Binding a GyrI-like domain with a helical minibinder

A binder at this site must cover greasy side chains without stranding the polar groups among them. The target, a GyrI-like domain-containing protein from Bacteroidota, presents aromatic and aliphatic residues on its helices and strands, bordered by loops bearing prolines and charges. Burying the first kind releases ordered water, while burying a charge without a partner costs energy. All structures and binding effects here come from modeling and have not been tested by experiment.

Target sequence: MDIIEFKEDIPAFYVEAEGFPSGVKEAHDKLHSLLSGDEDRPYYGISHNTEDRGIVYRAAAREMFPGEAQSLGCKGFLVAKGSYLAETLHHWRKEEGIIALTFQKLLHHPSIDPNGYCLEIYHPTGYVQCMVKLDDELLKIKSRI

Starting binder sequence: NKELEEMQKEFNKLMREFLEKAEKNGNKASFEELEEFQKEYRKFYKKYSKSSDKEVKKVLGEFMLEFFAVAIAYAKLPY

Folding the sequences together gives this model.
């Protein structure tokens, strides 16, 4: 479990799930279909809690060139620069529910951004990073101890 | 603080009801069970988000994060 910093925003585009968790698989399937099963780019799972719609999930992919999102009829999203609490999982496909259990652990950190999100990064090389956005101001305050 | 105690009892009840069902099912939840869990949480949140008590609102924020962590933990992740 490590703190990782993104130095730049990461452009992505997404298919929003019609419900959580019931729409998650369909959102990923649609995204992969739009990209003709492209396995050479990072894919993302992005989830956050809302006051009025509950948990919102987005199946996303890294935008590899300007205008790609628009050409596919998808909405764009920037994976925010800043600090994330991260856990890297190898062989995650062999262990049912390990991603979910990892997020449960990560979400207990004292510097979690309450308005942030959970980020899953599915790398083309086959590992996943489970990441939770930290509040950079809270992180600065607590690091001075 | 009576409102805080009532909120705690209500939150513990909705969490227990979900987690006990999940435990009986081998630590799994169906999509229907997760959707009902979210529905019960939203009713709970709406009730207490109207409070003017600062301590109630602070603790409600902590419950929001706990709910999110549990809901994510039981969601079937992608593919």

The 79-residue binder meets the target mainly through helix 2, helix 3 and a C-terminal tail. Each design is built on, and compared with, the best so far, called the working design.

With F68W in helix 3, predicted affinity stays about the same. Phenylalanine lies against the target's S47, H48, N49, I55 and C118. The larger indole reaches L107 and Y117 but leaves S47, a trade that seems to come out even. F68 stays.

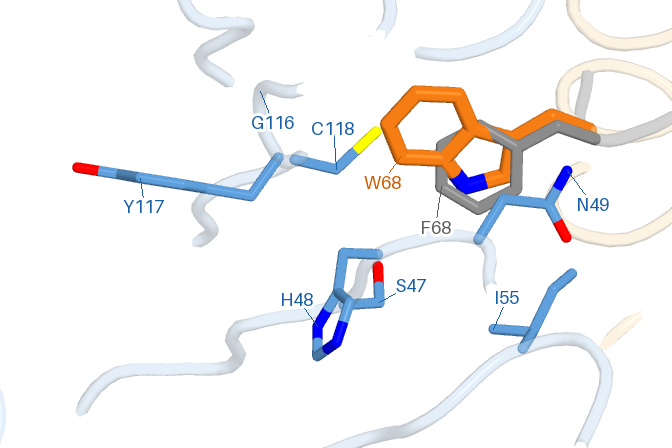
F68W near the target's S47, H48, N49, I55, Y117 and C118, with the old side chain gray, the new one orange and target residues blue. Only one of the repeated predictions is pictured each time, with dashes for its possible hydrogen bonds; some don't hold up in repeat predictions, and the text doesn't count them.

The modeled complex suggests that F67W, next door, makes little difference to binding. Either ring rests on the target's I55, so the extra surface finds no new partner, and contacts elsewhere shift only modestly. F67 stays.

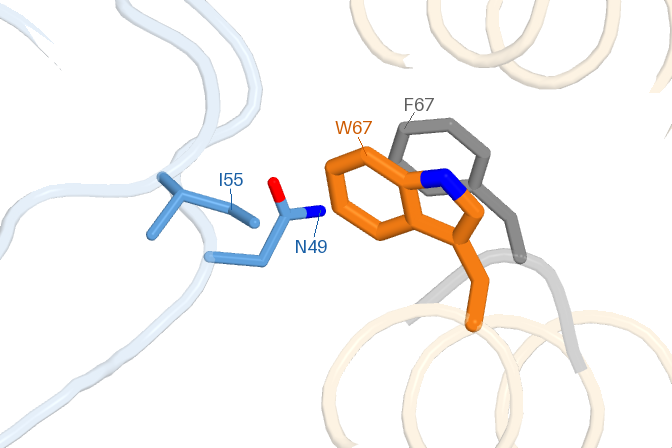
F67W beside the target's N49 and I55.

Following Y79L, at the tip of the tail, predicted binding is essentially unaltered. Tyrosine hydrogen-bonds to the target's H32 and touches W92 and Y122, whereas leucine meets only H28. Those tyrosine contacts may be worth little in this design, perhaps because a chain end moves easily. Y79 stays.

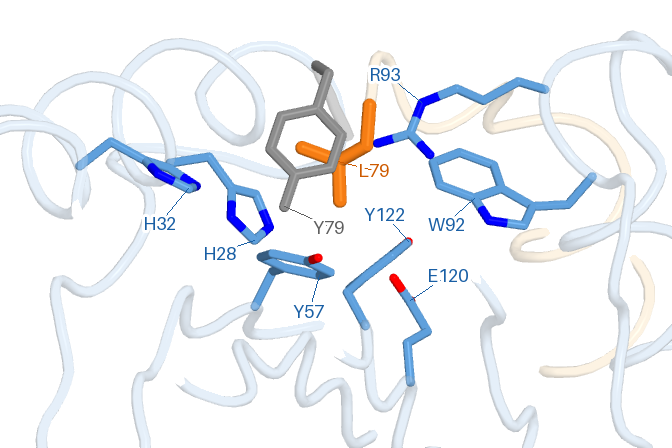
Y79L among the target's H28, H32, W92 and Y122.

Predicted affinity after F68M is reduced. The model cannot place this binder reliably, so there are no new contacts to read. Flexible methionine is plausibly a poor substitute for a flat ring against the target's H48, I55 and C118. The substitution is dropped.

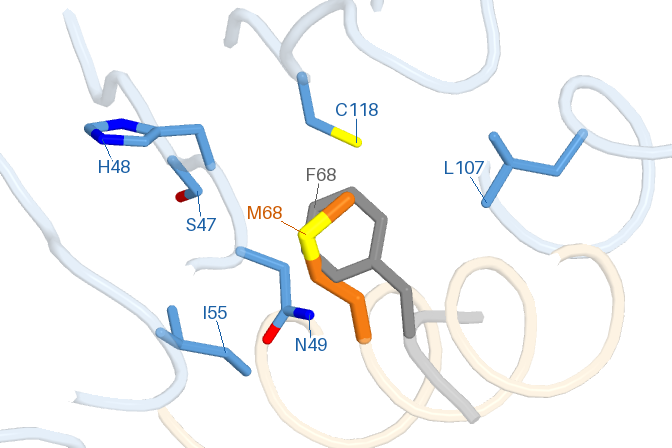
F68M with the target's S47, H48, N49, I55, L107 and C118.

The A75S form, altered in helix 3, is predicted to perform better than the working design. Serine adds a hydroxyl but touches the target's F20 and P21 just as alanine does. Elsewhere, the binder's R42 meets the target's D52, its M64 meets P114, and its Y79 leaves W92 and Y122 for K25. The gain may come from a subtle reseating of the binder. A75S is carried forward.

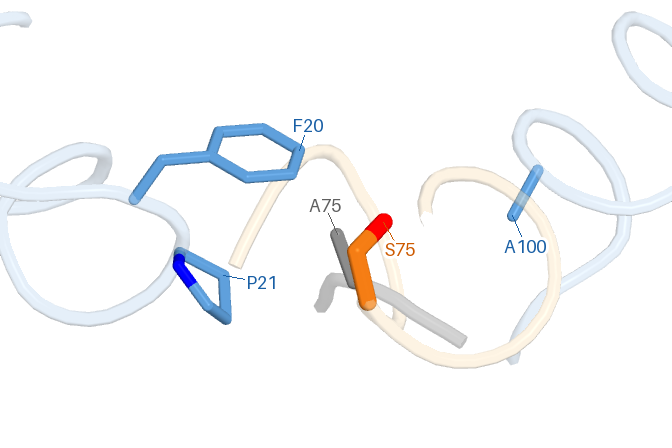
A75S beside the target's F20, P21 and A100.

If you make F68W on this serine background, predicted binding goes down. Phenylalanine here already reaches the target's L107, so the indole merely exchanges S47 for Y117. In the tail, the binder's L77 loses the target's V24 and Y57, although its P78 picks up V24. The larger ring may unsettle the tail's fit. F68 stays.

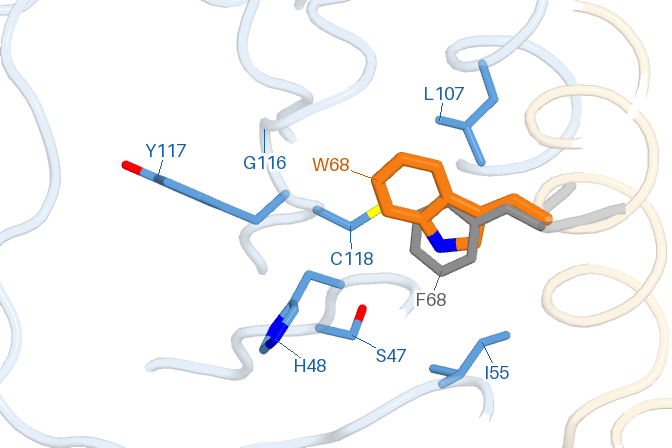
F68W among the target's S47, H48, I55, L107, Y117 and C118.

With F31A in helix 2, affinity is expected to decrease. Phenylalanine covers the target's P21 and S22, which alanine only grazes, and the binder also loses contacts with D52, P114 and N49. Aromatic faces stack well on proline, so this ring probably helps hold the binder in position. F31 stays.

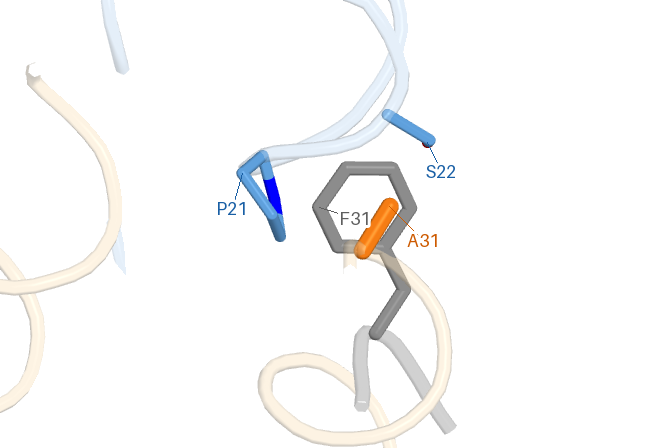
F31A opposite the target's P21 and S22.

The modeled complex suggests that F67V loosens binding. Phenylalanine now spans the target's N49 and I55, while the valine form has no dependable placement. Valine is shorter and less comfortable in a helix, and since tryptophan is tolerated, the position seems to need a large side chain. F67 stays.

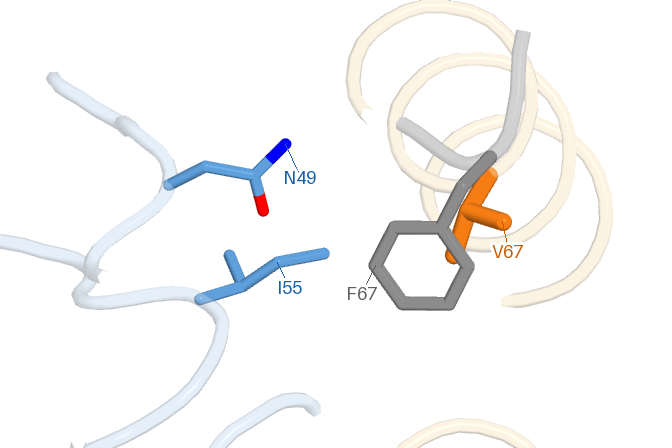
F67V near the target's N49 and I55.

Following R42V in helix 2, predicted binding is enhanced. Arginine lies along the target's D52, R53 and G54 without forming a salt bridge. Valine keeps D52, which the binder's K46 now touches too, while its S75 loses P21. A compact side chain may suit this loop, sparing it a long, charged neighbor beside R53. R42V is carried forward.

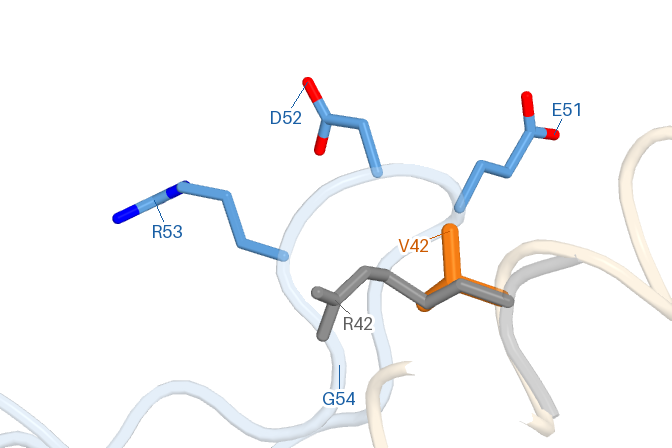
R42V at the target's loop of E51, D52, R53 and G54.

Predicted affinity after F68W, now with both S75 and V42 present, is improved. The indole again exchanges the target's S47 for Y117, while keeping H48, N49, I55, L107 and C118. The binder's I72 shifts from the target's F20 to I55. Tryptophan makes these same contacts in the starting background without benefit, so its value seems to depend on how the rest of the binder sits. F68W is carried forward.

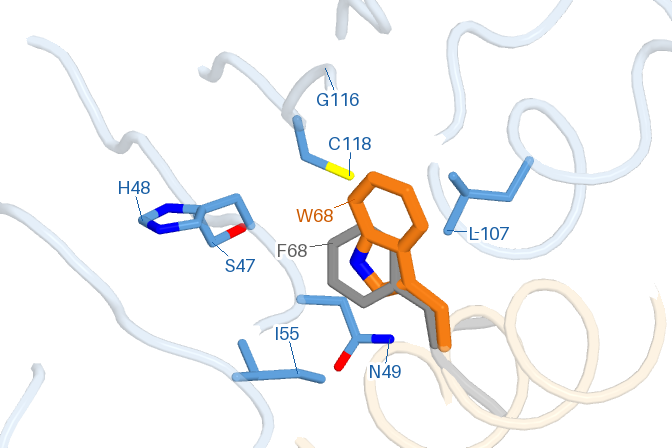
F68W with the target's S47, H48, N49, I55, L107 and C118.

The Y79R form is predicted to perform worse than the working design. Tyrosine at this stage touches the target's V24, whereas arginine lies against W92. Since leucine is tolerated earlier, the cost may lie in bringing a charge to a hydrophobic patch, more than in losing the ring. Y79 stays.

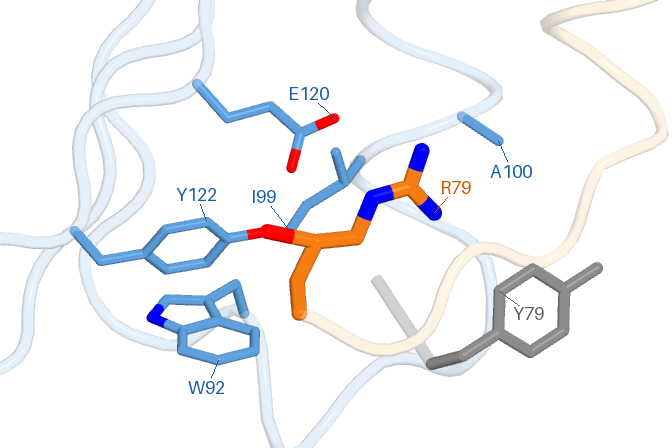
Y79R near the target's W92, I99, E120 and Y122, with the old binder laid onto the new pose.

If you make Y45E in helix 2 together with S75T, predicted binding goes down sharply. The model finds no trustworthy arrangement for the complex. The binder's Y45 normally lies against the target's E51, which a glutamate could repel, and its S75 against F20, which a branched threonine could crowd. Either or both may be responsible, and neither is kept.

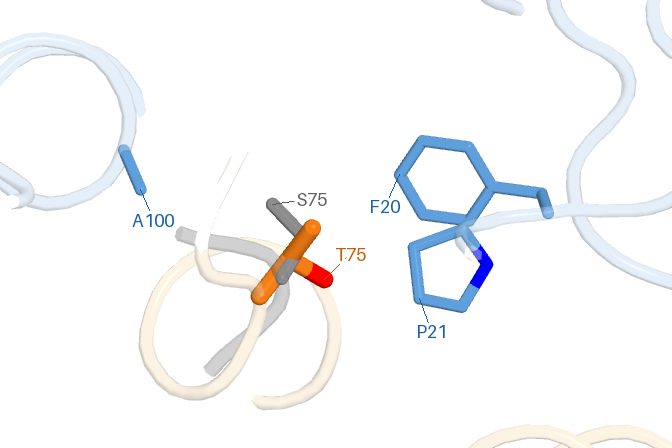
S75T beside the target's F20, P21 and A100.

With L34F in helix 2, affinity is expected to fall steeply. Leucine touches the target's P21, and phenylalanine reaches F20 as well. However, the binder's Q38 loses its hydrogen bond to the F20 backbone, its W68 loses the target's N49, and its I72 loses I55. The ring probably acts as a wedge, gaining local contact while disturbing both helices. L34 stays.

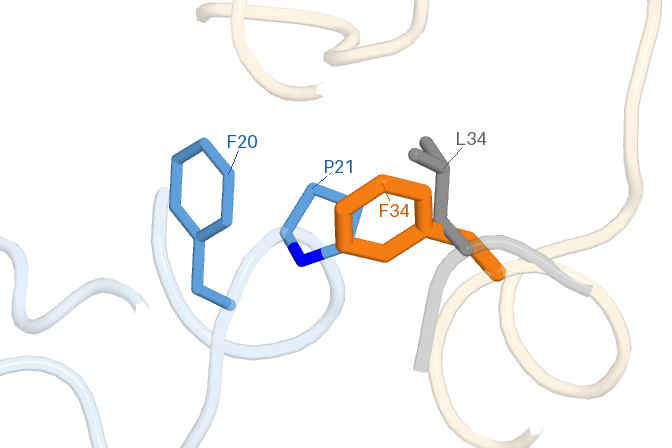
L34F against the target's F20 and P21.

The modeled complex suggests that P78G, in the tail, tightens binding. Proline rests on the target's W92 and I99, while glycine only brushes these, E120 and Y122. Elsewhere, the binder's E35 gains contact with the target's P21 and a hydrogen bond to the S22 backbone, and its L65 meets P114. Removing proline's rigid ring may let the tail relax and the helices settle. P78G is carried forward.

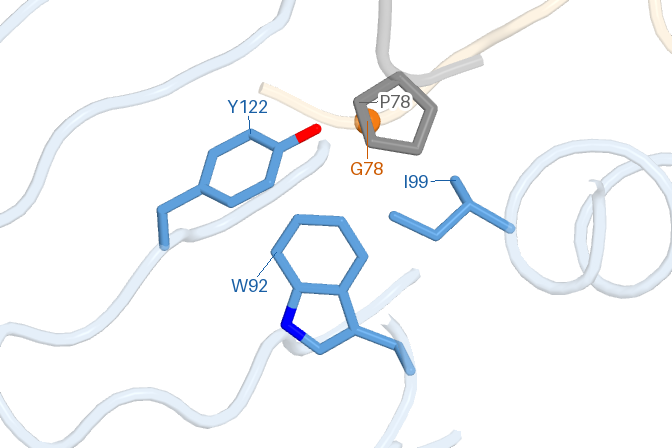
P78G near the target's W92, I99 and Y122.

Following V42Y, predicted binding is reduced. Valine touches the target's D52 and R53, whereas tyrosine reaches G54 and hydrogen-bonds to N49. Meanwhile, the binder's F67 loses N49 and its I72 loses I55, so the new bond seems not to repay the disturbance to helix 3. As with arginine, a long side chain fares worse than valine. V42 stays.

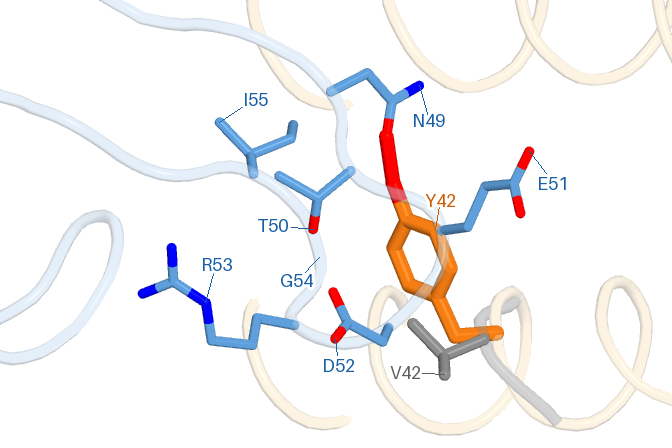
V42Y along the target's N49, D52, R53, G54 and I55.

Predicted affinity after A73G in helix 3 together with L77I in the tail is improved. Alanine touches the target's Q104, while glycine only skims A100, L101 and Q104. Isoleucine keeps leucine's contacts with F20, Y57, I99 and F103, and trades the charged E120 for the nonpolar V24 and A100. The binder's K76 also gains a salt bridge to the target's E96, and its Y79 moves from D29 to Y122. Glycine may make room for a better hydrophobic fit, but the two effects cannot be separated. Both are carried forward.

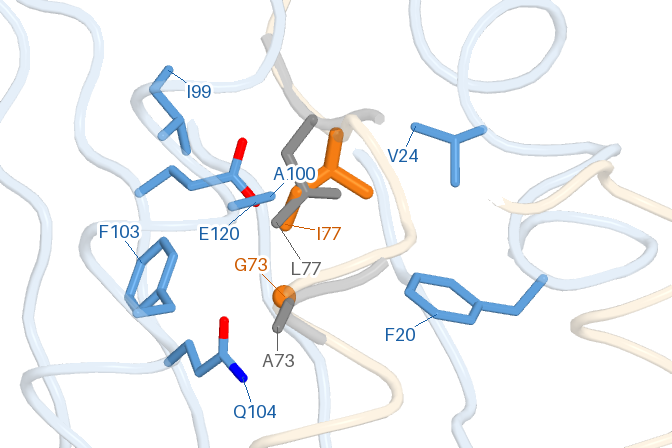
L77I and A73G among the target's F20, V24, I99, A100, F103, Q104 and E120.

The best design overall therefore carries R42V, F68W, A73G, A75S, L77I and P78G. It is predicted to bind far better than the start, and its interface is modeled with confidence.

Final binder sequence: NKELEEMQKEFNKLMREFLEKAEKNGNKASFEELEEFQKEYVKFYKKYSKSSDKEVKKVLGEFMLEFWAVAIGYSKIGY

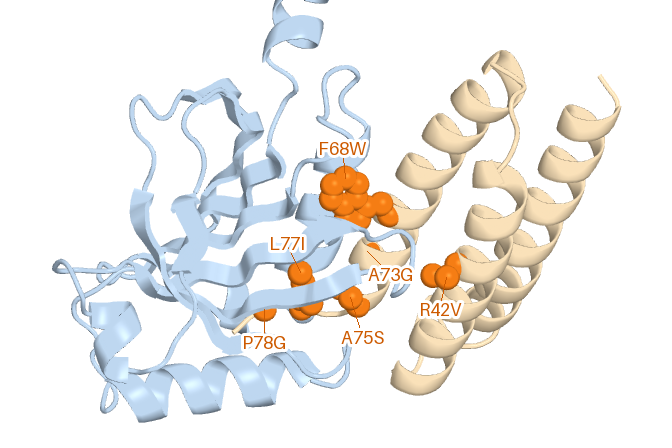
The whole final complex, with the target pale blue, the binder pale orange and side chains that differ from the start as orange spheres.

The predictions favor a hydrophobic center built on helix 3 and the tail. Binder position 68 wants an aromatic ring against the target's I55, L107 and C118, with tryptophan preferred only in a suitable background, and position 67 wants a large ring near N49. The binder's I72 covers the target's I55, F103 and L107, and its I77 sits among F20, V24, Y57, I99 and F103. Small residues are favored nearby: serine at 75, glycine at 78 and, in company with I77, glycine at 73.

On helix 2, the predictions favor an aromatic at 31 and leucine at 34 over the target's P21, and a compact valine at 42 beside D52. Polar links complete the modeled interface, from the binder's E35 to the target's S22, from Q38 to the F20 backbone, and from K76 to E96. The changes to avoid are removing the rings at 31, 67 or 68, adding bulk at 34 or 42, putting arginine at 79, and combining glutamate at 45 with threonine at 75.